A leucine on a helix of the target, the C-terminal domain-containing McjB microcin J25-processing protein from an archaeon, meets all three CDRs of the starting nanobody. Nearby, the nanobody's framework pairs with a target strand, while CDR1 and CDR3 reach a loop bearing a glutamine and a threonine.

Target sequence: MPKGDCYKANGRIVMKKMSASDAKNWILCHGVGILQTDGKPFGHAWVENGSRCIDKSNDQDINLPKKLYYQLGNFPVKGYKIYKYTPEQTGLAMVRNKHWGPWDLKPPR

Starting nanobody: QVQLVETGGGLVQPGGSLRLSCTASGFSLFRFSTTWYRQAPGKQRELVAVILGGDSEVNYTDSVRGRFTISRDNTKNMVYLQMNSLKPEDTAVYYCNVGFGPSWGQGTQVTVSS

Nothing here has been assayed: structures and binding effects alike are model predictions. Numbering is sequential along each chain, not an antibody scheme, and residues belong to the binder unless marked as the target's. Each variant is compared with the template, the best design so far.

Predicted binding by the variant with F32->E in CDR1 and G99->I in CDR3 trails far behind the template's. Originally F32 rests on target Q36, and G99 grazes target Q36 and L72. The variant cannot be placed reliably, so contacts cannot say whether the new charge or the new bulk is responsible.

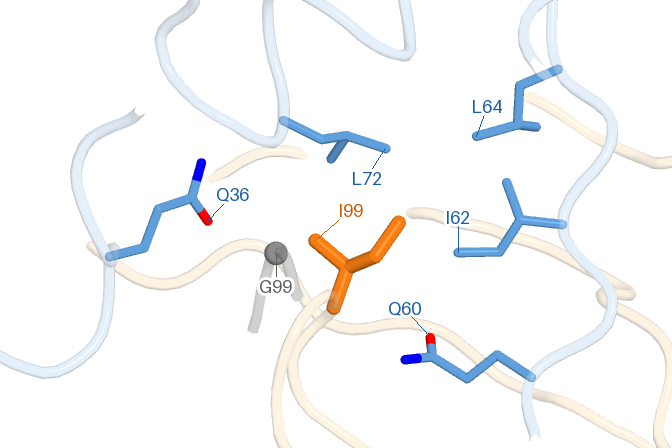
G99->I is shown with the old residue in gray, the new one in orange, and target Q36, Q60, I62, L64 and L72 in blue. Dashes in these pictures mark polar contacts in a single prediction; the discussion ignores those that don't recur across predictions.

The sequence containing F32->I, L52->Y and F100->H is predicted to bind far more loosely. In the template, CDR2's L52 lies against target L68 and Q71, and CDR3's F100 against target I62, Y69, L72 and G73. Polar histidine may suit that greasy patch poorly, but no dependable pose emerges and no edit is isolated.

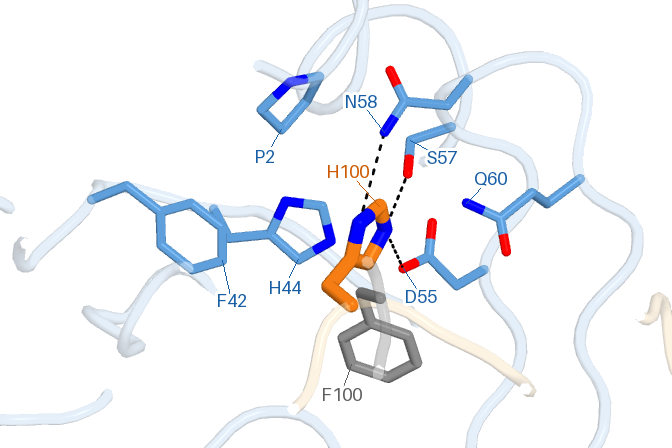
F100->H is shown with target residues including F42, H44, D55 and Q60.

Together, E57->N, V98->T and P102->G make modelled binding weaker. CDR2 loses the salt bridge from E57 to target K67. In CDR3, T98 only brushes target T37, where valine sat snugly, and G102 trades proline's contact with that threonine for a backbone hydrogen bond to target N58. Any of these losses could contribute.

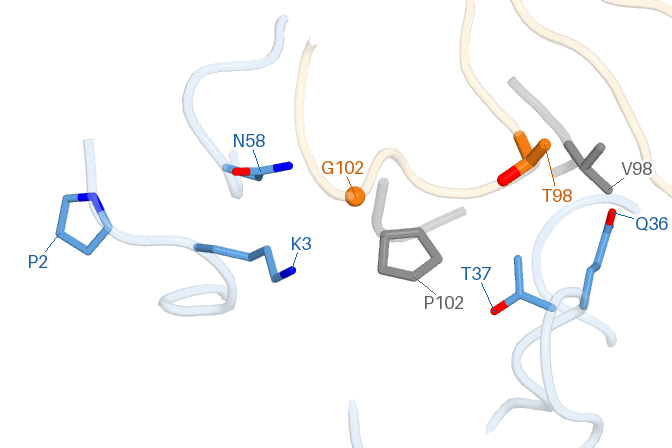
P102->G and V98->T appear with target P2, K3, Q36, T37 and N58.

When introduced alone, F100->I has essentially no effect on predicted binding, and the template stays. Isoleucine gives up target I62 but keeps target Y69, L72 and G73, while the G101 backbone gains a hydrogen bond to target N58. The patch apparently does not require an aromatic ring.

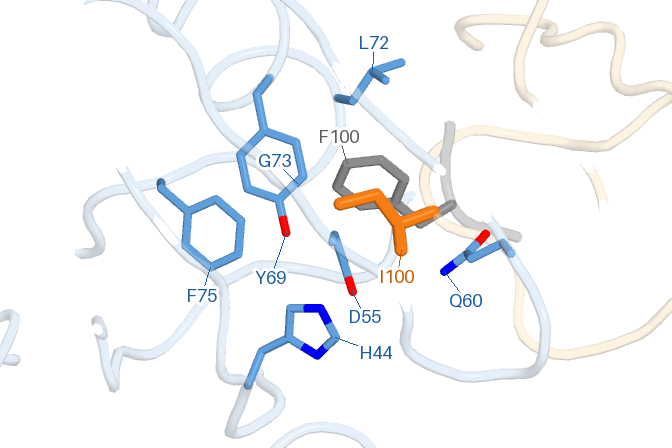
F100->I is drawn among target residues including Y69, L72, G73 and F75.

Computed binding by the S33->T, F100->V variant falls far short of the template's. The backbone of S33, in CDR1, normally hydrogen-bonds to target Q36, but the variant has no trustworthy pose to compare. Valine may be too short for the helical patch, or threonine's extra methyl may disturb CDR1.

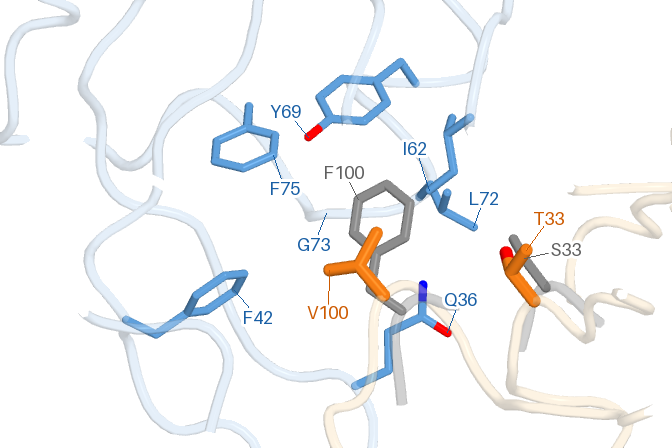
F100->V and S33->T appear with target residues including Q36, I62, Y69 and L72.

The sequence containing G99->A and G101->E is predicted to bind more tightly and becomes the template. Both CDR3 glycines only skimmed the target. Now A99 sits against target L72, and E101 leans on and hydrogen-bonds to target T37. F32, L52 and F100 also gain contacts, though T35 leaves target L72. Replacing glycines may both fill space and stiffen the loop, but neither edit can be credited alone.

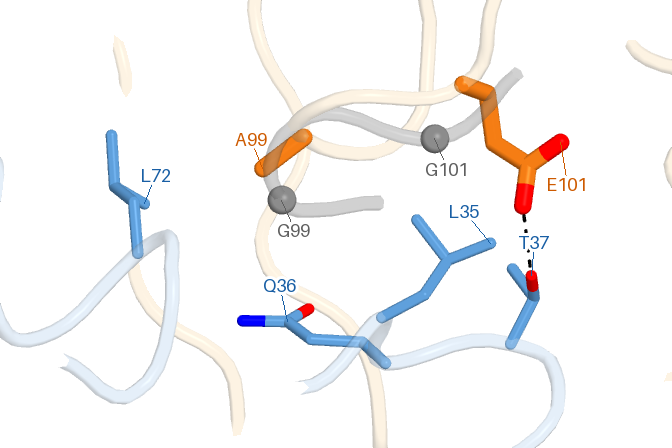
G101->E and G99->A are shown with target L35, Q36, T37 and L72.

V98->L makes predicted binding weaker. Leucine hardly reaches target T37, which valine pressed against, and S33 loses a hydrogen bond to target Q36. Both side chains are nonpolar, so shape probably matters: valine branches next to the backbone, leucine a carbon further out.

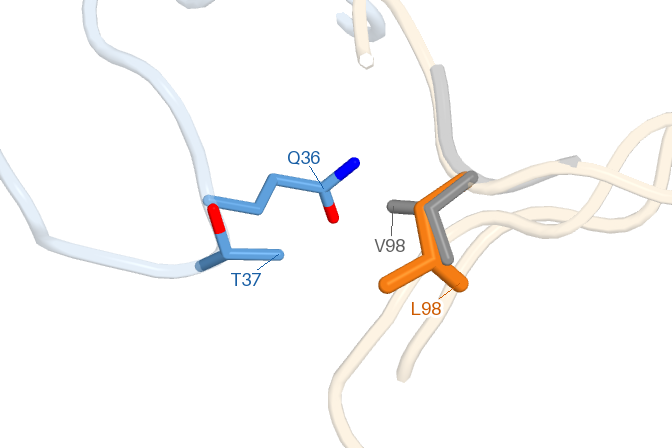
V98->L is shown beside target Q36 and T37.

Introduced into CDR1, R31->Q leaves modelled binding about the same and is not kept. Arginine only grazes target Q36 and glutamine makes no lasting contact, as befits a position at the rim of the interface.

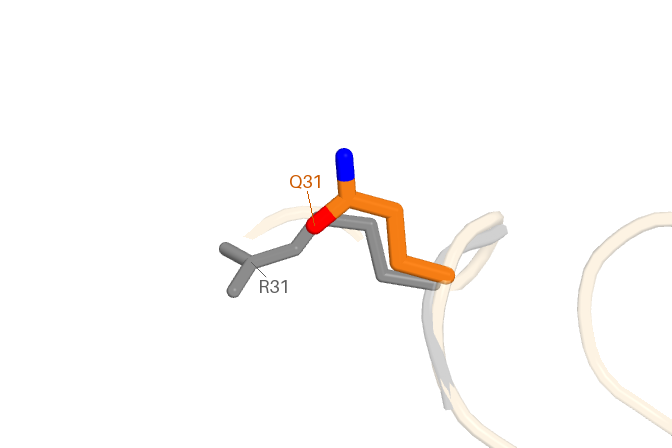
R31->Q is shown with no target residue near enough to draw.

Predicted binding by the L52->F, P102->F variant resembles the template's, so neither edit is retained. F52 adds target Q71 to leucine's contacts with target L68 and L72. In this template P102 touches target M1 and bonds through its backbone to target N58; F102 does both and also reaches target P2. V50 loses target L72, however, and the added aromatic surface brings no evident net benefit.

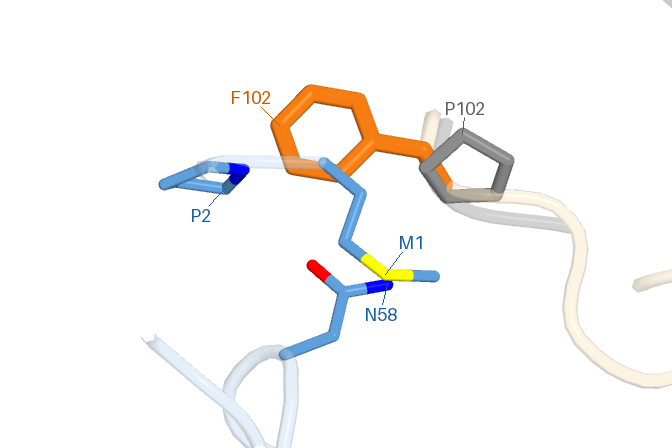
P102->F appears with target M1, P2 and N58.

The sequence containing F32->W is expected to bind about as tightly as the template, which stands. Tryptophan covers target Q36 and T37 as phenylalanine does, and adds a hydrogen bond to the backbone of target Q36. That bond may merely replace one to water.

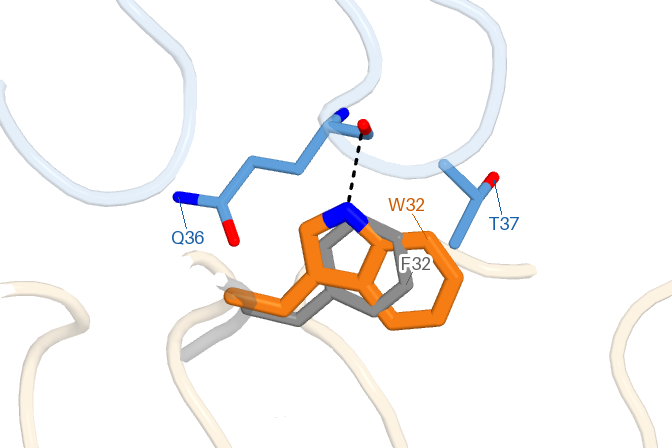
F32->W is drawn beside target Q36 and T37.

P102->R makes predicted binding stronger and is carried forward. Arginine keeps the backbone hydrogen bond to target N58 and lies against that residue instead of target M1. Its long, flexible, charged side chain may suit this polar loop, although contacts alone do not explain the gain, since F102 also touched target N58.

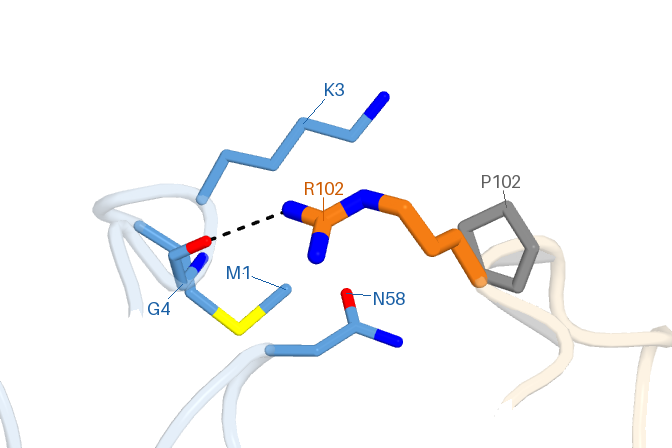
P102->R is shown with target M1, K3, G4 and N58.

When introduced together, A99->R, F100->H and R102->Q severely impair computed binding. In the template, A99 touches target L72, F100 nestles among target F42, H44, Y69, L72, G73 and F75, and R102 holds target N58. The variant has no reliable pose. Putting charge and polarity against a largely nonpolar surface is a plausible cause.

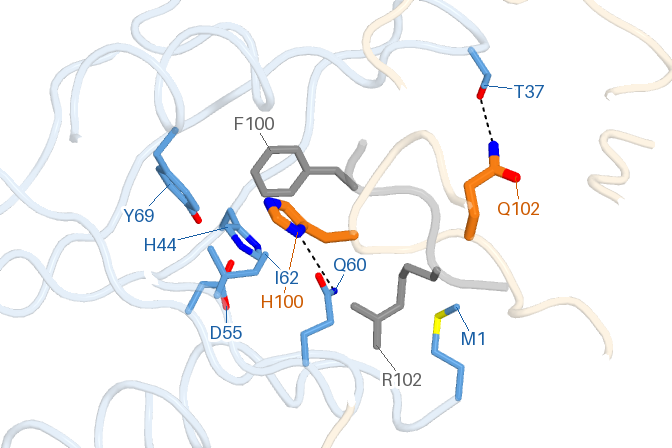
F100->H and R102->Q appear with target residues including M1, H44, I62 and Y69.

Modelled binding by the F32->V variant is on a par with the template's, and the edit is dropped. Valine still meets target Q36 and T37, suggesting that a large ring is dispensable here.

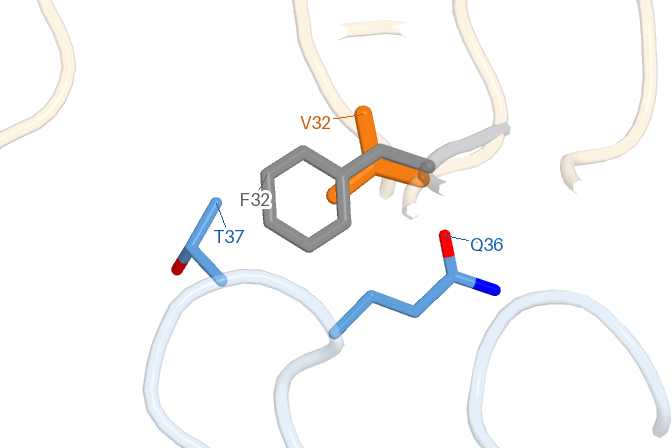
F32->V is shown next to target Q36 and T37.

The sequence containing L52->A, N59->Q and F100->Y is predicted to bind much more loosely. In the template, CDR2's L52 and N59 both touch target L68; the variant cannot be positioned with confidence. Alanine may leave the target helix uncovered, or tyrosine's hydroxyl may fit badly where F100 sat, but the effects cannot be separated.

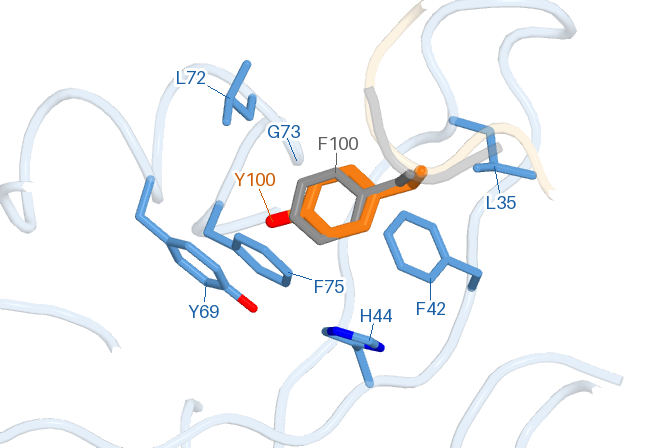
F100->Y is drawn among target residues including F42, H44, Y69 and L72.

V98->N makes computed binding weaker. Asparagine contacts target T37 just as valine does, so the contacts offer no explanation. Taken with the threonine and leucine variants, the result suggests a preference for a nonpolar side chain branched at its beta carbon.

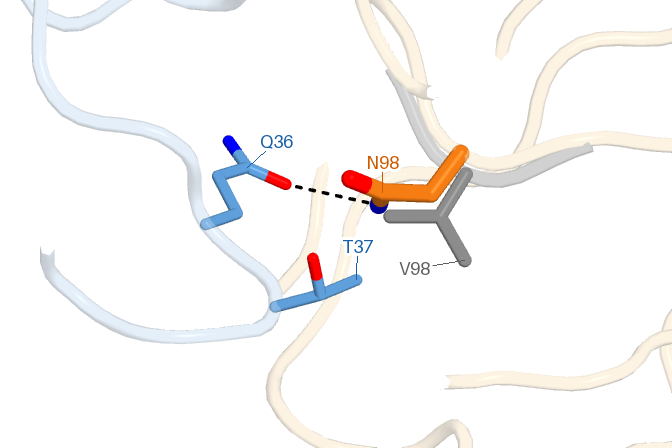
V98->N appears beside target Q36 and T37.

Introduced together, S33->T, V98->I and R102->N greatly impair predicted binding. T33 keeps the hydrogen bonds to target Q36 and I98 stays on target T37, but N102 abandons target N58 for target M1. Framework R45 also loses a salt bridge to target D59, and L52 shifts from target L72 to Q71. A loosened grip around target N58 and D59 may contribute.

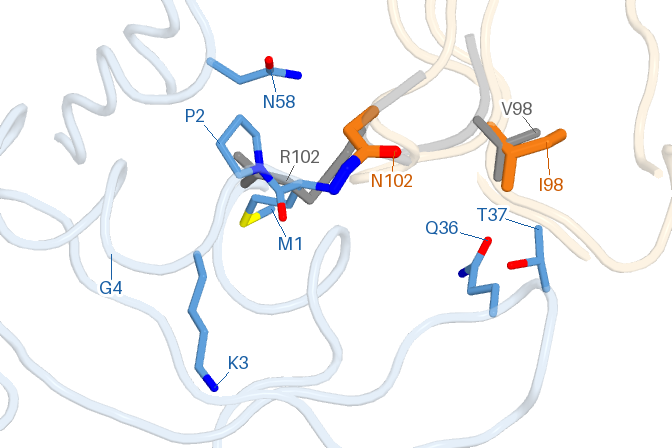
R102->N and V98->I are shown with target residues including M1, Q36, T37 and N58.

Predicted binding by the F32->R, L52->I, F100->L variant surpasses the template's, and all three edits are carried forward. R32 leaves target T37 but hydrogen-bonds to the backbone of target Q36. I52 keeps target L68 and exchanges target L72 for Q71. L100 retains target F42, Y69, L72 and F75 while releasing target H44 and G73. Elsewhere, F27 reaches target T37, T35 regains target L72 and E57 forms its salt bridge with target K67, although Q44, V50 and W104 shed contacts. The interface seems to resettle as a whole, and no single edit can claim the gain.

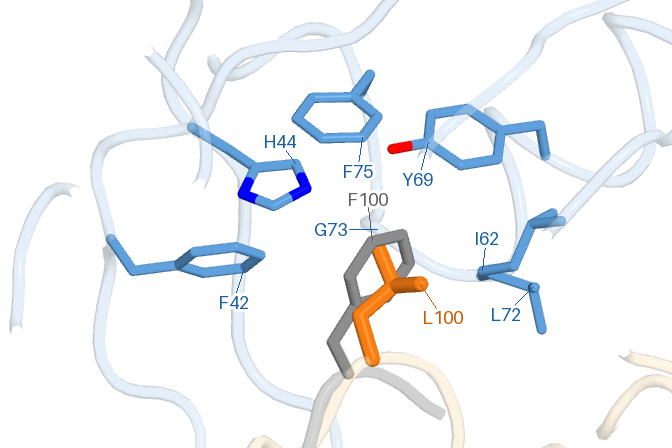
F100->L is shown among target residues including F42, Y69, L72 and F75.

The sequence containing V98->I is predicted to bind with about unchanged tightness, so valine stays. Isoleucine likewise rests on target T37, consistent with a preference for nonpolar, beta-branched side chains. This points to S33->T or R102->N in the earlier variant containing I98, though the template has since changed.

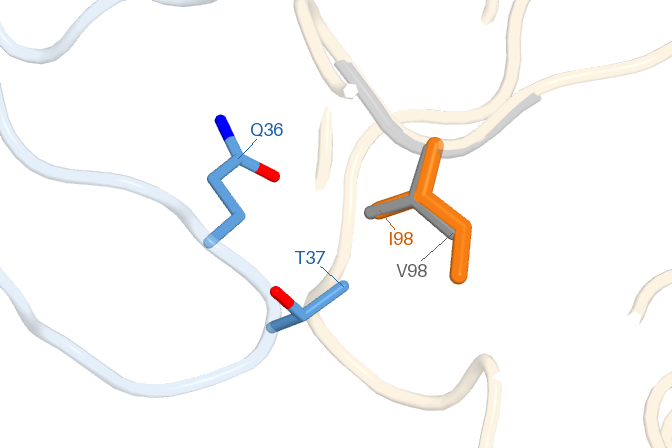
V98->I is drawn beside target Q36 and T37.

The best design overall carries F32->R, L52->I, G99->A, F100->L, G101->E and P102->R. It is predicted to bind far better than the starting nanobody, with a confidently modelled interface.

Final nanobody: QVQLVETGGGLVQPGGSLRLSCTASGFSLFRRSTTWYRQAPGKQRELVAVIIGGDSEVNYTDSVRGRFTISRDNTKNMVYLQMNSLKPEDTAVYYCNVALERSWGQGTQVTVSS

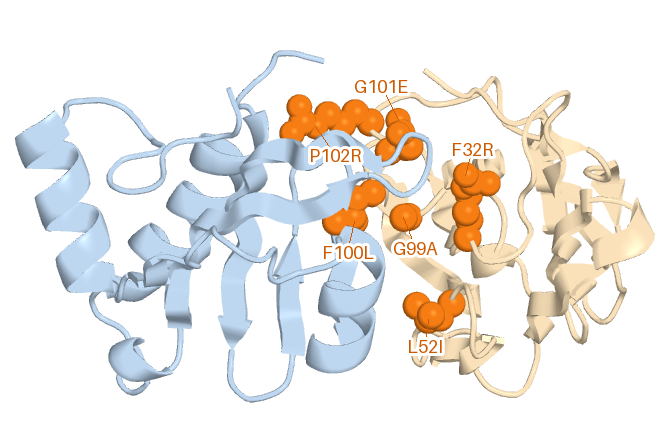
The whole final complex shows the target in pale blue and the binder in pale orange, with side chains that differ from the start as orange spheres.

The predictions favor a binder that covers the helix around target L68, Y69 and L72 with nonpolar side chains: alanine at 99, isoleucine or leucine at 52, and leucine, phenylalanine or isoleucine at 100. Along the target's loops they favor valine or isoleucine at 98 and glutamate at 101 against target T37, serine at 33 against target Q36, and arginine at 102 against target N58, with A99 and E101 supported only as a pair. Position 32 accepts varied side chains, and 31 appears to matter little. The favored design also retains E57 opposite target K67, and the unedited framework residues Y37, Q39, Q44, R45 and L47 along target D59 to L64.

The predictions argue against leucine or asparagine at 98. Histidine, tyrosine or valine at 100, bulky residues at 99 and threonine at 33 also merit caution, although they appear only alongside other edits in variants with much weaker predicted binding.